Side-chain replacements in an antibody Fv against a Paracoccus DUF4258 protein

The target is a DUF4258 domain-containing protein from Paracoccus: MKIVFDQDRPIVDAAEIAALLELDVSGFQDLMHSGKIRSIVERGEGEDEGKVRLTFQSPQWRVRLTCAPDGEVLTVTRAACSFP

The starting Fv, numbered sequentially along its heavy (H:) and light (L:) chains, with unprefixed residues belonging to the target, is: VH: DVQLQESGPSLVKPSQTLSLTCSVTGDSRRIYLASWIRKFPGNRLEYMGFVFYRESSYYNPSLKSRISITRDTSKNQYYLDLNSVTTEDTATYYCANLPLDYWGQGTLVTVSA VL: DIVLTQSPATLSVTPGNSVSLSCRASQSVEHDLHWYQQKSHESPRLLIKYFSELVSGIPSRFSGSGSGTDFTLSINSVETEDFGMYFCQQGYILLSTFGGGTKLEIK

Backbone model:
């Protein structure tokens, strides 16, 4: 999985992110448009300089991708946002 | 409900490719992250890797040069290919989703000359 | 690369006594730590999900606790059917990993 940067703005494949959130693409797009998925871009400092972390927060899952300066995804974390 | 079942050969010769199929029945759309796990003799478990959207995949580094996990959503199937097997690959192979809510029954594969 | 270290490797117990099994993660796995039981020739059986949630149908003598990097599976009043292997598994950092296991055996 690789992230492409356009003028320092990360471009992600919506279908890949949707799958990690356990949504089909239309469900992902609907939640994005209604503001129920929050996306955050964080840039690394110090020892992590040049790395970028993308966070997608849905009602069910929080997915984080940490990528190298060239856009290679180094790690993916997925945390459940709620438990029964 | 969702059910998973492994199929494939029970005996493979060294240096060959081990190929297994996981068939998903029931609500197959609930399987977003499709994974393979194996249990060695001696009862250690190893997570082998997963495939998600199309052919995007993550593999255990110890297997990265030899493993391929793919799927065909039109058939509700996903596959494990493990190249260049040795006797060390003798194990019971399971298919499962991640977060491991659904498991297949497991299939024993023996690698022997 | 997450390493899950289970201890002890083997735990011998007389039925009726209580035990605790440890799982330590090399870095935080948040809440995504799960416990499985595996008896000979069987598929793994999920006991505890999300470190402390007892799975439906699992006896209440099983419980889980912990946080972040240190987790415990407790079995109150061990019964003869409880003997076997116990594994922890993390699903927070993809790829998932398993601990090396604890063998629970009769003393």
């Amino acid at each position: 999985m690789k992230i492409v940067f356009d003028q320092d703005r990360p471009i992600v494949d919506a279908a890949e992110i949707a799958a990690l959130l356990e949504l089909d693409v239309s469900g992902f797009q609907d939640l994005m448009h209604s503001g129920k998925i929050r996306s955050i871009v964080e840039r690394g400092e110090g020892e992590d300089e040049g790395k970028v972390r993308l966070t997608f927060q849905s009602p069910q899952w929080r997915v984080r991708l940490t990528c190298a300066p060239d856009g290679e995804v180094l790690t993916v974390t997925r945390a459940a946002c709620s438990f029964p | 409900d969702v059910q998973l079942q492994e199929s494939g050969p029970s005996l493979v010769k060294p240096s060959q490719t081990l190929s297994l199929t996981c068939s998903v029945t029931g609500d197959s759309r609930r399987i977003y992250l499709a994974s393979w796990i194996r249990k060695f003799p001696g009862n250690r478990l190893e997570y082998m890797g997963f495939v998600f959207y199309r052919e995007s995949s993550y593999y255990n580094p110890s297997l990265k040069s030899r493993i391929s996990i793919t799927r065909d959503t039109s058939k509700n199937q996903y596959y494990l290919d493990l190249n260049s097997v040795t006797t060390e690959d003798t194990a019971t192979y399971y298919c499962a989703n991640l977060p491991l809510d659904y498991w297949g029954q497991g299939t024993l594969v023996t690698v022997s000359a | 690369d997450i390493v899950l270290t289970q201890s002890p490797a083997t735990l011998s117990v007389t039925p009726g006594n209580s035990v605790s099994l440890s799982c330590r993660a090399s870095q935080s796995v948040e809440h995504d730590l799960h416990w499985y039981q595996q008896k000979s020739h069987e598929s793994p059986r999920l006991l505890i999900k999300y470190f402390s949630e007892l799975v439906s149908g699992i006896p209440s003598r099983f419980s889980g606790s912990g946080s972040g990097t240190d987790f415990t599976l407790s079995i109150n009043s061990v019964e003869t059917e409880d003997f076997g292997m116990y594994f922890c598994q993390q699903g927070y950092i993809l790829l998932s990993t398993f601990g090396g296991g604890t063998k629970l055996e009769i003393k």

All structures and binding effects described here come from prediction, not from measurement.

The first mutant combines H:L33->I in CDR-H1 with H:P99->N in CDR-H3. Judged against the starting design, our template until something improves on it, its predicted hold on the target is neither firmer nor looser. The isoleucine rests against A19 and L20, which leucine only grazes, and the asparagine makes hydrogen bonds to E22 and R78 that a proline side chain cannot. However, H:Y32 loses its hydrogen bond to the E22 backbone, and H:Y53 leaves A15 and E16. Gains and losses seem to cancel, and neither replacement is kept.

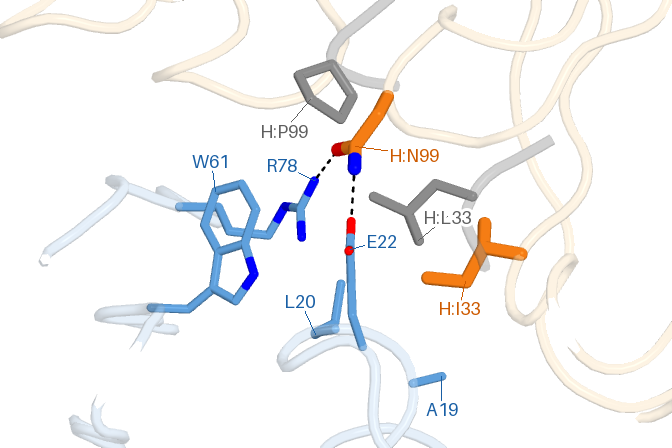
H:L33->I and H:P99->N near A19, L20, E22, W61 and R78, with old side chains gray, new ones orange and target residues blue. Each close-up shows one of several predicted models, with close polar atoms joined by dashes; a bond that most other predictions lack is treated as absent in the text.

Once H:P99->N is made alone, the modelled interaction is undermined. The asparagine still bonds to E22 and R78, but the H:Y32 bond is again missing, and so is a backbone hydrogen bond from H:L98 to R78. Comparison with the first mutant suggests that H:I33 offsets a cost of the asparagine.

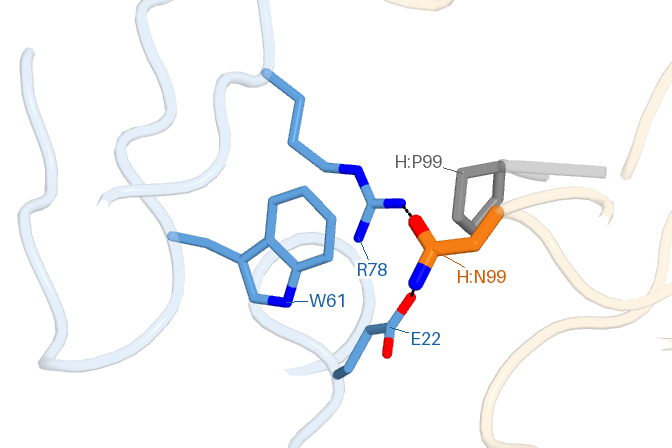
H:P99->N with E22, W61 and R78.

The predicted affinity conferred by L:H31->W, in CDR-L1, trails that of the template. Either ring lies against F83, but with tryptophan present L:Y50 loses F83 and L:Y92 loses A79. The larger ring probably disturbs its neighbours without adding anything of its own.

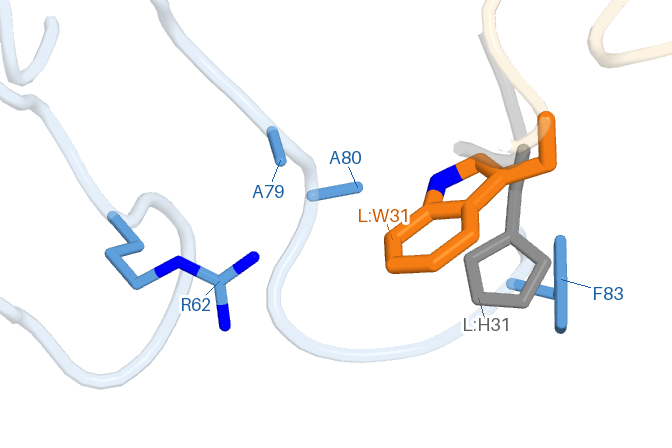
L:H31->W with R62, A79, A80 and F83.

Judged against the template, the CDR-H1 mutant H:Y32->K has a far looser predicted hold. The tyrosine lies along E22 and L23 and hydrogen-bonds to the E22 backbone. Lysine might seem a good partner for the acidic E22 and D24, yet this mutant cannot be placed reliably on the target. A plausible reading is that the site needs the ring's broad surface.

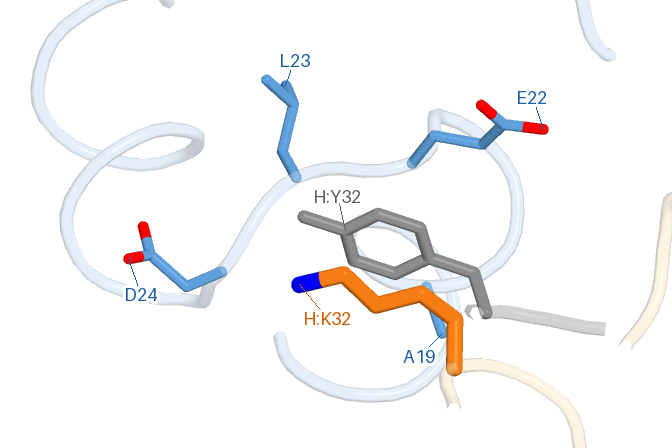
H:Y32->K with A19, E22, L23 and D24.

Once H:Y53->K in CDR-H2 and L:I93->F in CDR-L3 are made, the computed interaction is essentially preserved. Lysine gives up the tyrosine's contacts with A15 and E16 and finds no lasting partner, while phenylalanine settles against T77, which isoleucine hardly reaches. Elsewhere, H:F52 gains M1 and H:R54 gains A15, but CDR-L2 lets go of A80 and P84. The two effects cannot be separated, and the template stays.

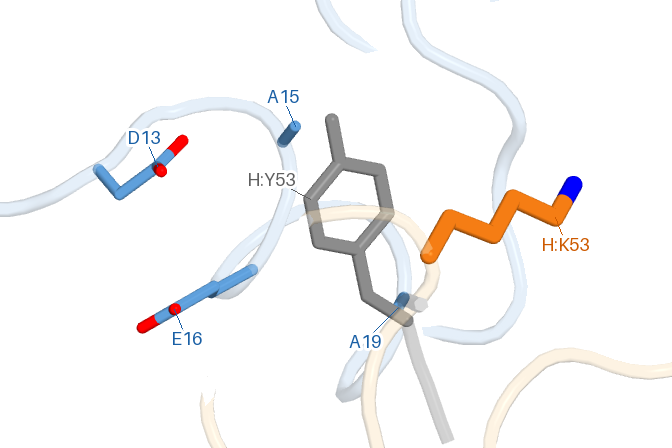
H:Y53->K with D13, A15, E16 and A19.

The expected affinity conferred by L:E30->G in CDR-L1 together with L:Y92->N in CDR-L3 falls far below the template's. In the template, the glutamate forms a salt bridge with R62, and the tyrosine covers T77 and A79 while pairing backbone to backbone with R78. The mutant yields no trustworthy complex. Losing the charge, the ring or both could be responsible.

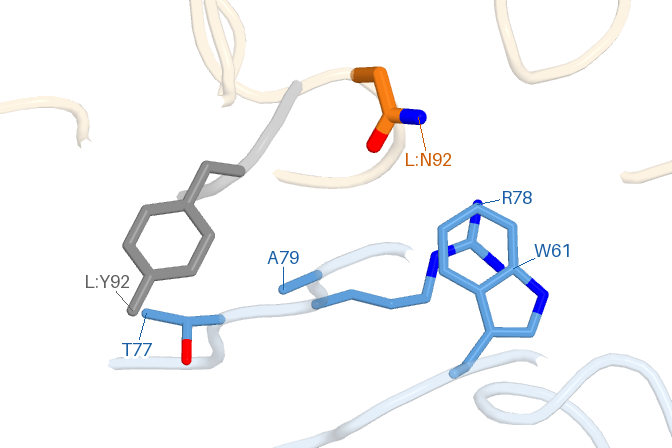
L:Y92->N, overlaid on the template's pose, with W61, T77, R78 and A79.

With H:S56->K in CDR-H2, the predicted hold is about as firm as the template's. Serine hydrogen-bonds to E16, whereas lysine lies against it and forms a salt bridge. The added attraction may be spent on desolvating and ordering a long, flexible side chain. Serine stays.

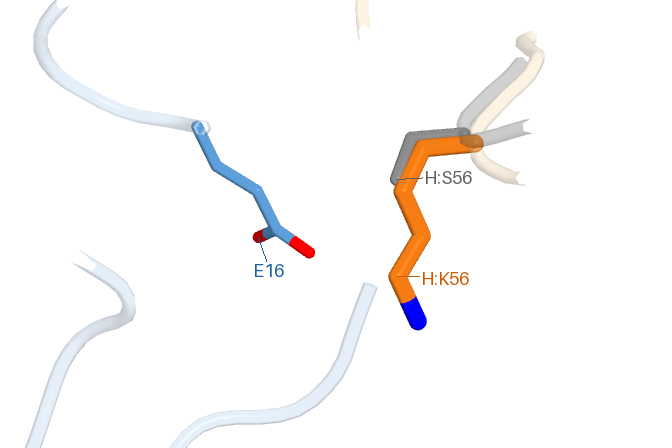
H:S56->K with E16.

Once H:L98->N is made in CDR-H3, the modelled interaction is weakened. The backbone hydrogen bond to R78 disappears, leaving only a glancing contact, and H:Y32 loses its bond to E22 while L:Y50 loses F83. Although leucine bonds through its main chain, its side chain may help hold the loop in position.

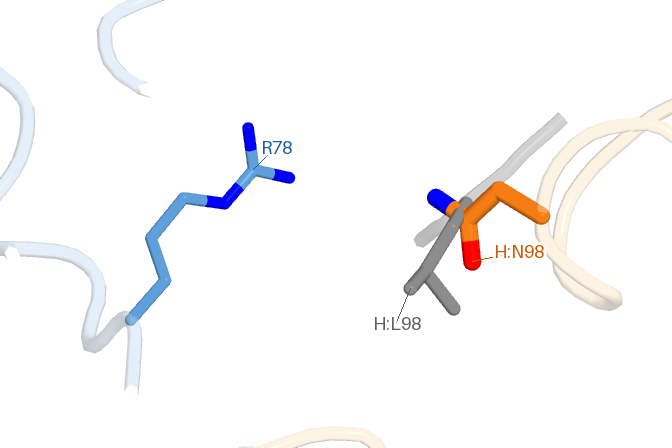
H:L98->N with R78.

The computed affinity conferred by H:L33->V trails the template's by a wide margin. Leucine only brushes A19, L20 and R78, yet with valine no dependable binding arrangement emerges. Such light contacts do not explain so large a loss. Since isoleucine is tolerated, side-chain volume may matter for supporting CDR-H1.

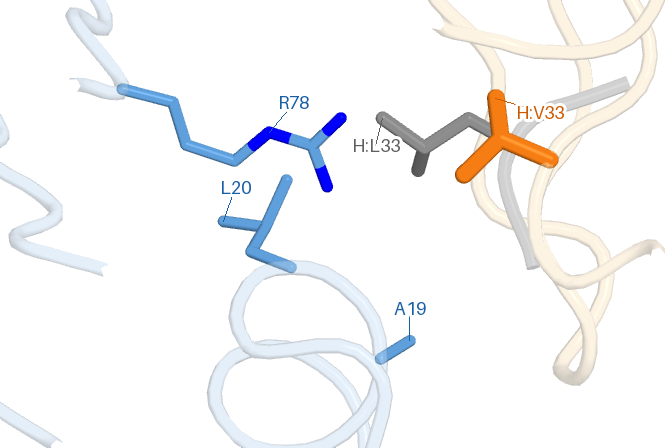
H:L33->V, overlaid on the template's pose, with A19, L20 and R78.

Compared with the template, the H:Y53->R mutant is predicted to hold the target more loosely. Arginine trades the tyrosine's packing against the helix at A15 and E16 for a salt bridge with D24. The H:L98 bond to R78 and the L:E53 contact with P84 also go, and the new ion pair apparently fails to repay these losses.

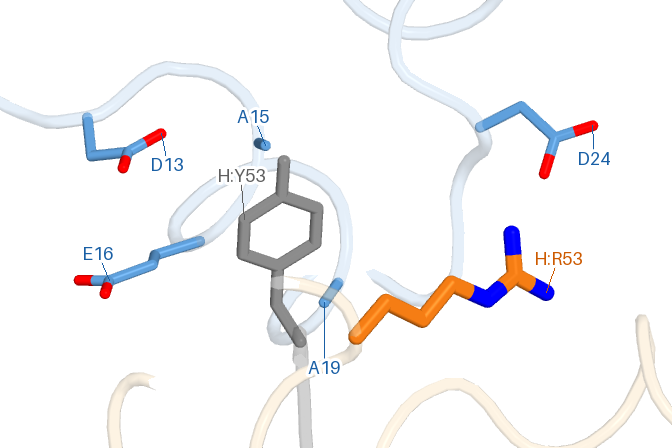
H:Y53->R with D13, A15, E16, A19 and D24.

Once H:Y53->R is joined by L:D32->F in CDR-L1, the predicted interaction is severely undermined. The complex is too uncertain for new contacts to be read. Because arginine alone costs less, the phenylalanine probably adds to the damage, perhaps by putting a bulky nonpolar ring where a small acid sits at the edge of R78.

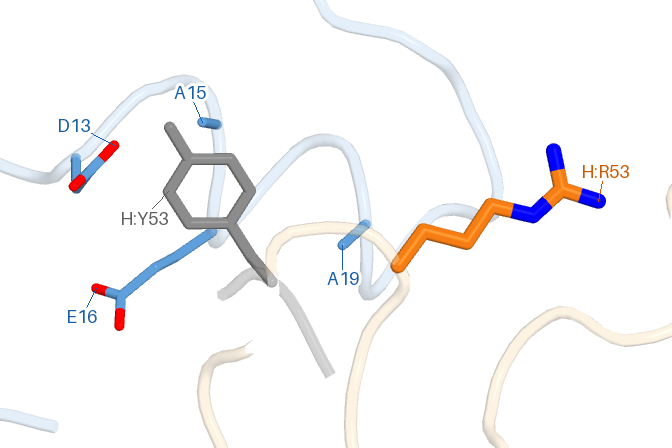
H:Y53->R in the double mutant, overlaid on the template's pose, with D13, A15, E16 and A19.

The predicted affinity conferred by L:D32->E exceeds that of the template. Where aspartate merely skims R78, glutamate lies against A79 and hydrogen-bonds to the backbone of A80. The charge is unchanged, so the extra methylene appears to supply the reach needed to meet this strand. This mutant becomes the template.

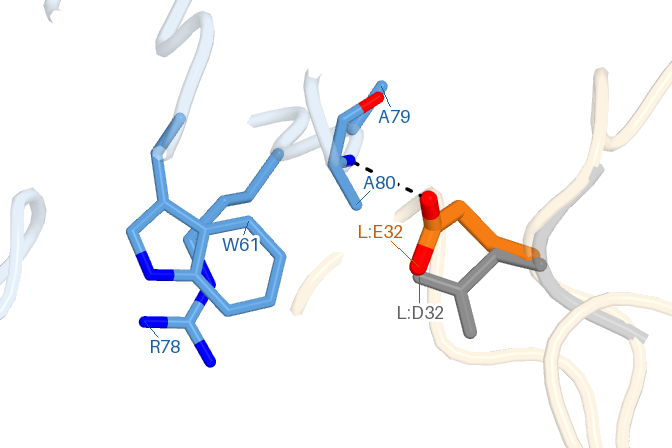
L:D32->E with W61, R78, A79 and A80.

Judged against this new template, the L:I93->Y mutant has a firmer modelled hold. Isoleucine makes scant contact with V76 and T77, whereas tyrosine rests on T77. Across the interface, H:Y32 gains A19 and H:L33 gains A19 and L20, although H:F52 loses A19 and H:S56 its bond to E16. The ring plausibly covers the strand better; phenylalanine also reaches T77, but its effect is entangled with H:Y53->K. The tyrosine is carried forward.

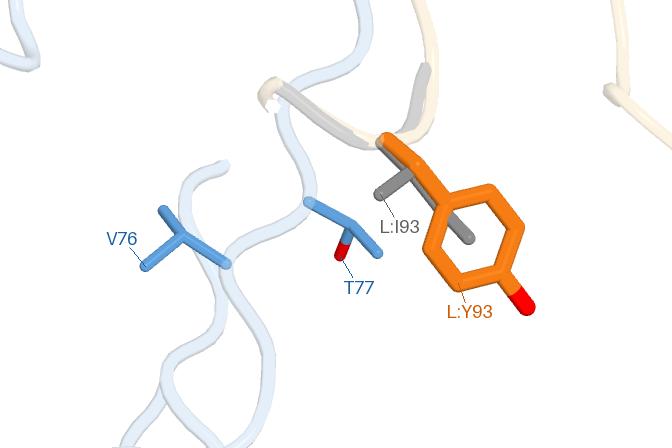
L:I93->Y with V76 and T77.

Once H:L33->I and H:Y53->G are made together, the computed interaction is strengthened. Isoleucine keeps L20 but not A19, and glycine all but gives up the tyrosine's contacts with A15, E16 and A19, including a backbone hydrogen bond to E16. Their neighbours shift: H:F52 exchanges V76 for A19, H:R54 moves its packing from E16 to A15, and H:S56 leaves M1 and regains its bond to E16. Glycine may let CDR-H2 settle better against the helix, but neither replacement can be credited alone. Both enter the template.

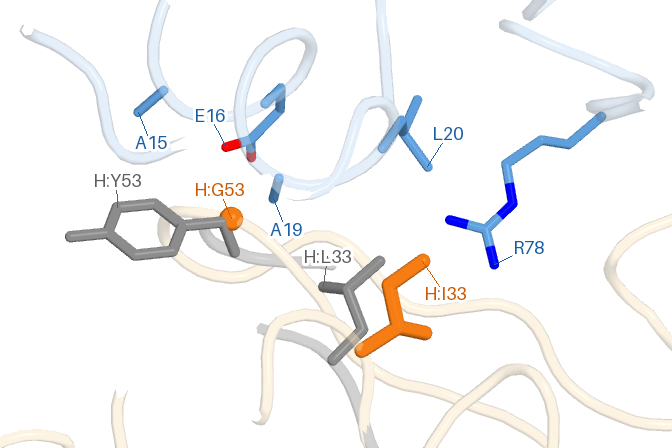
H:L33->I and H:Y53->G with A15, E16, A19, L20 and R78.

The expected affinity conferred by H:S57->A, in CDR-H2, roughly equals that of the template. Neither side chain engages the target consistently, which probably explains the indifference. The adjacent H:Y58 gains a hydrogen bond to the M1 backbone without evident benefit, and serine is retained.

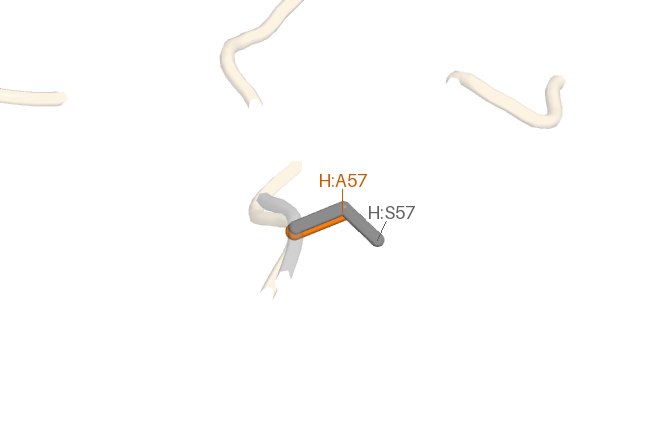
H:S57->A, with no target residue near enough to be drawn.

The mutant carrying H:Y32->N and the CDR-L2 replacement L:S52->M has a looser predicted hold than the template. The tyrosine here spans A19, E22 and L23, and asparagine maintains none of these contacts. Neither L:S52 nor L:M52 has a steady partner on the target. The lost ring is therefore the likelier cause, in keeping with H:Y32->K, although this pair does not isolate it.

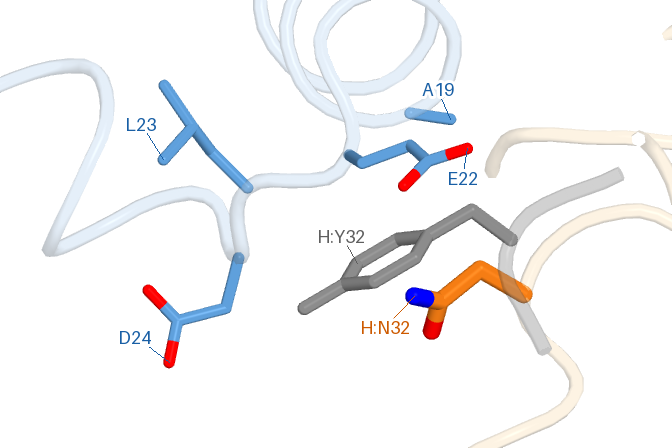
H:Y32->N with A19, E22, L23 and D24.

Once H:Y58->L is made in CDR-H2, the modelled interaction remains much as in the template. Leucine keeps V76 but drops the tyrosine's contacts with M1 and V73, including the hydrogen bond to the V73 backbone. New contacts from H:S56 to M1 and from L:Y93 to T75 may compensate. The replacement is not adopted.

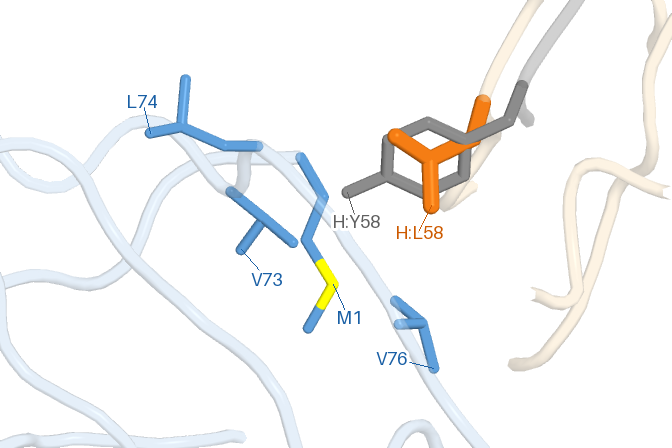
H:Y58->L with M1, V73, L74 and V76.

The best design overall carries H:L33->I, H:Y53->G, L:D32->E and L:I93->Y. It is predicted to bind far better than the starting Fv, with a confidently modelled interface, and its sequence is: VH: DVQLQESGPSLVKPSQTLSLTCSVTGDSRRIYIASWIRKFPGNRLEYMGFVFGRESSYYNPSLKSRISITRDTSKNQYYLDLNSVTTEDTATYYCANLPLDYWGQGTLVTVSA VL: DIVLTQSPATLSVTPGNSVSLSCRASQSVEHELHWYQQKSHESPRLLIKYFSELVSGIPSRFSGSGSGTDFTLSINSVETEDFGMYFCQQGYYLLSTFGGGTKLEIK

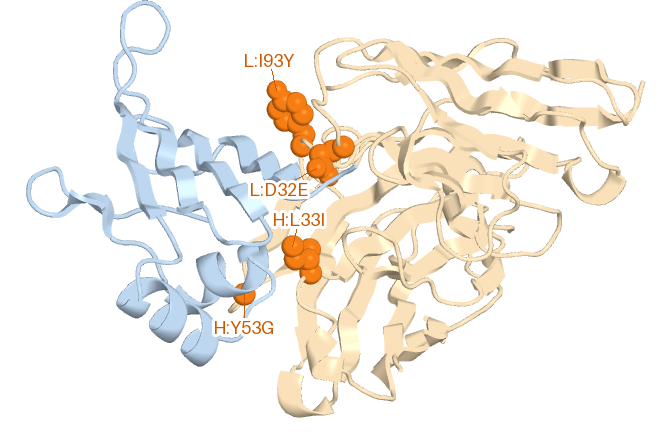
The whole final complex, with the target pale blue, the binder pale orange and side chains that differ from the start as orange spheres.

The predictions favor a binder that grips both the strand from V76 to A80 and the helix from A15 to L20. Along the strand, L:Y92 and L:L94 pair with the backbone of R78 and V76, a tyrosine at L:93 covers T77, and L:32 does best with an acid long enough to reach the A80 backbone. Around them, L:E30 meets R62, while L:H31 and L:Y50 share F83.

On the helix and the loop after it, the predictions favor a tyrosine ring at H:32 and a hydrophobic residue of leucine or isoleucine size at H:33, with H:F52 covering A19 and L20. Glycine at H:53 is favored in company with H:I33, leaving H:R54 to pair with D13 and H:S56 with E16. There is latitude at H:56, which accepts lysine, at H:57, which accepts alanine, and at H:58, where leucine serves against V76.

The same predictions argue against lysine at H:32, valine at H:33, arginine at H:53, a lone asparagine replacement at H:98 or H:99, tryptophan at L:31, probably phenylalanine at L:32, and stripping L:E30 and L:Y92 together. A new salt bridge or hydrogen bond is not enough in itself: the favored polar replacement is one that adds reach while leaving the surrounding contacts intact.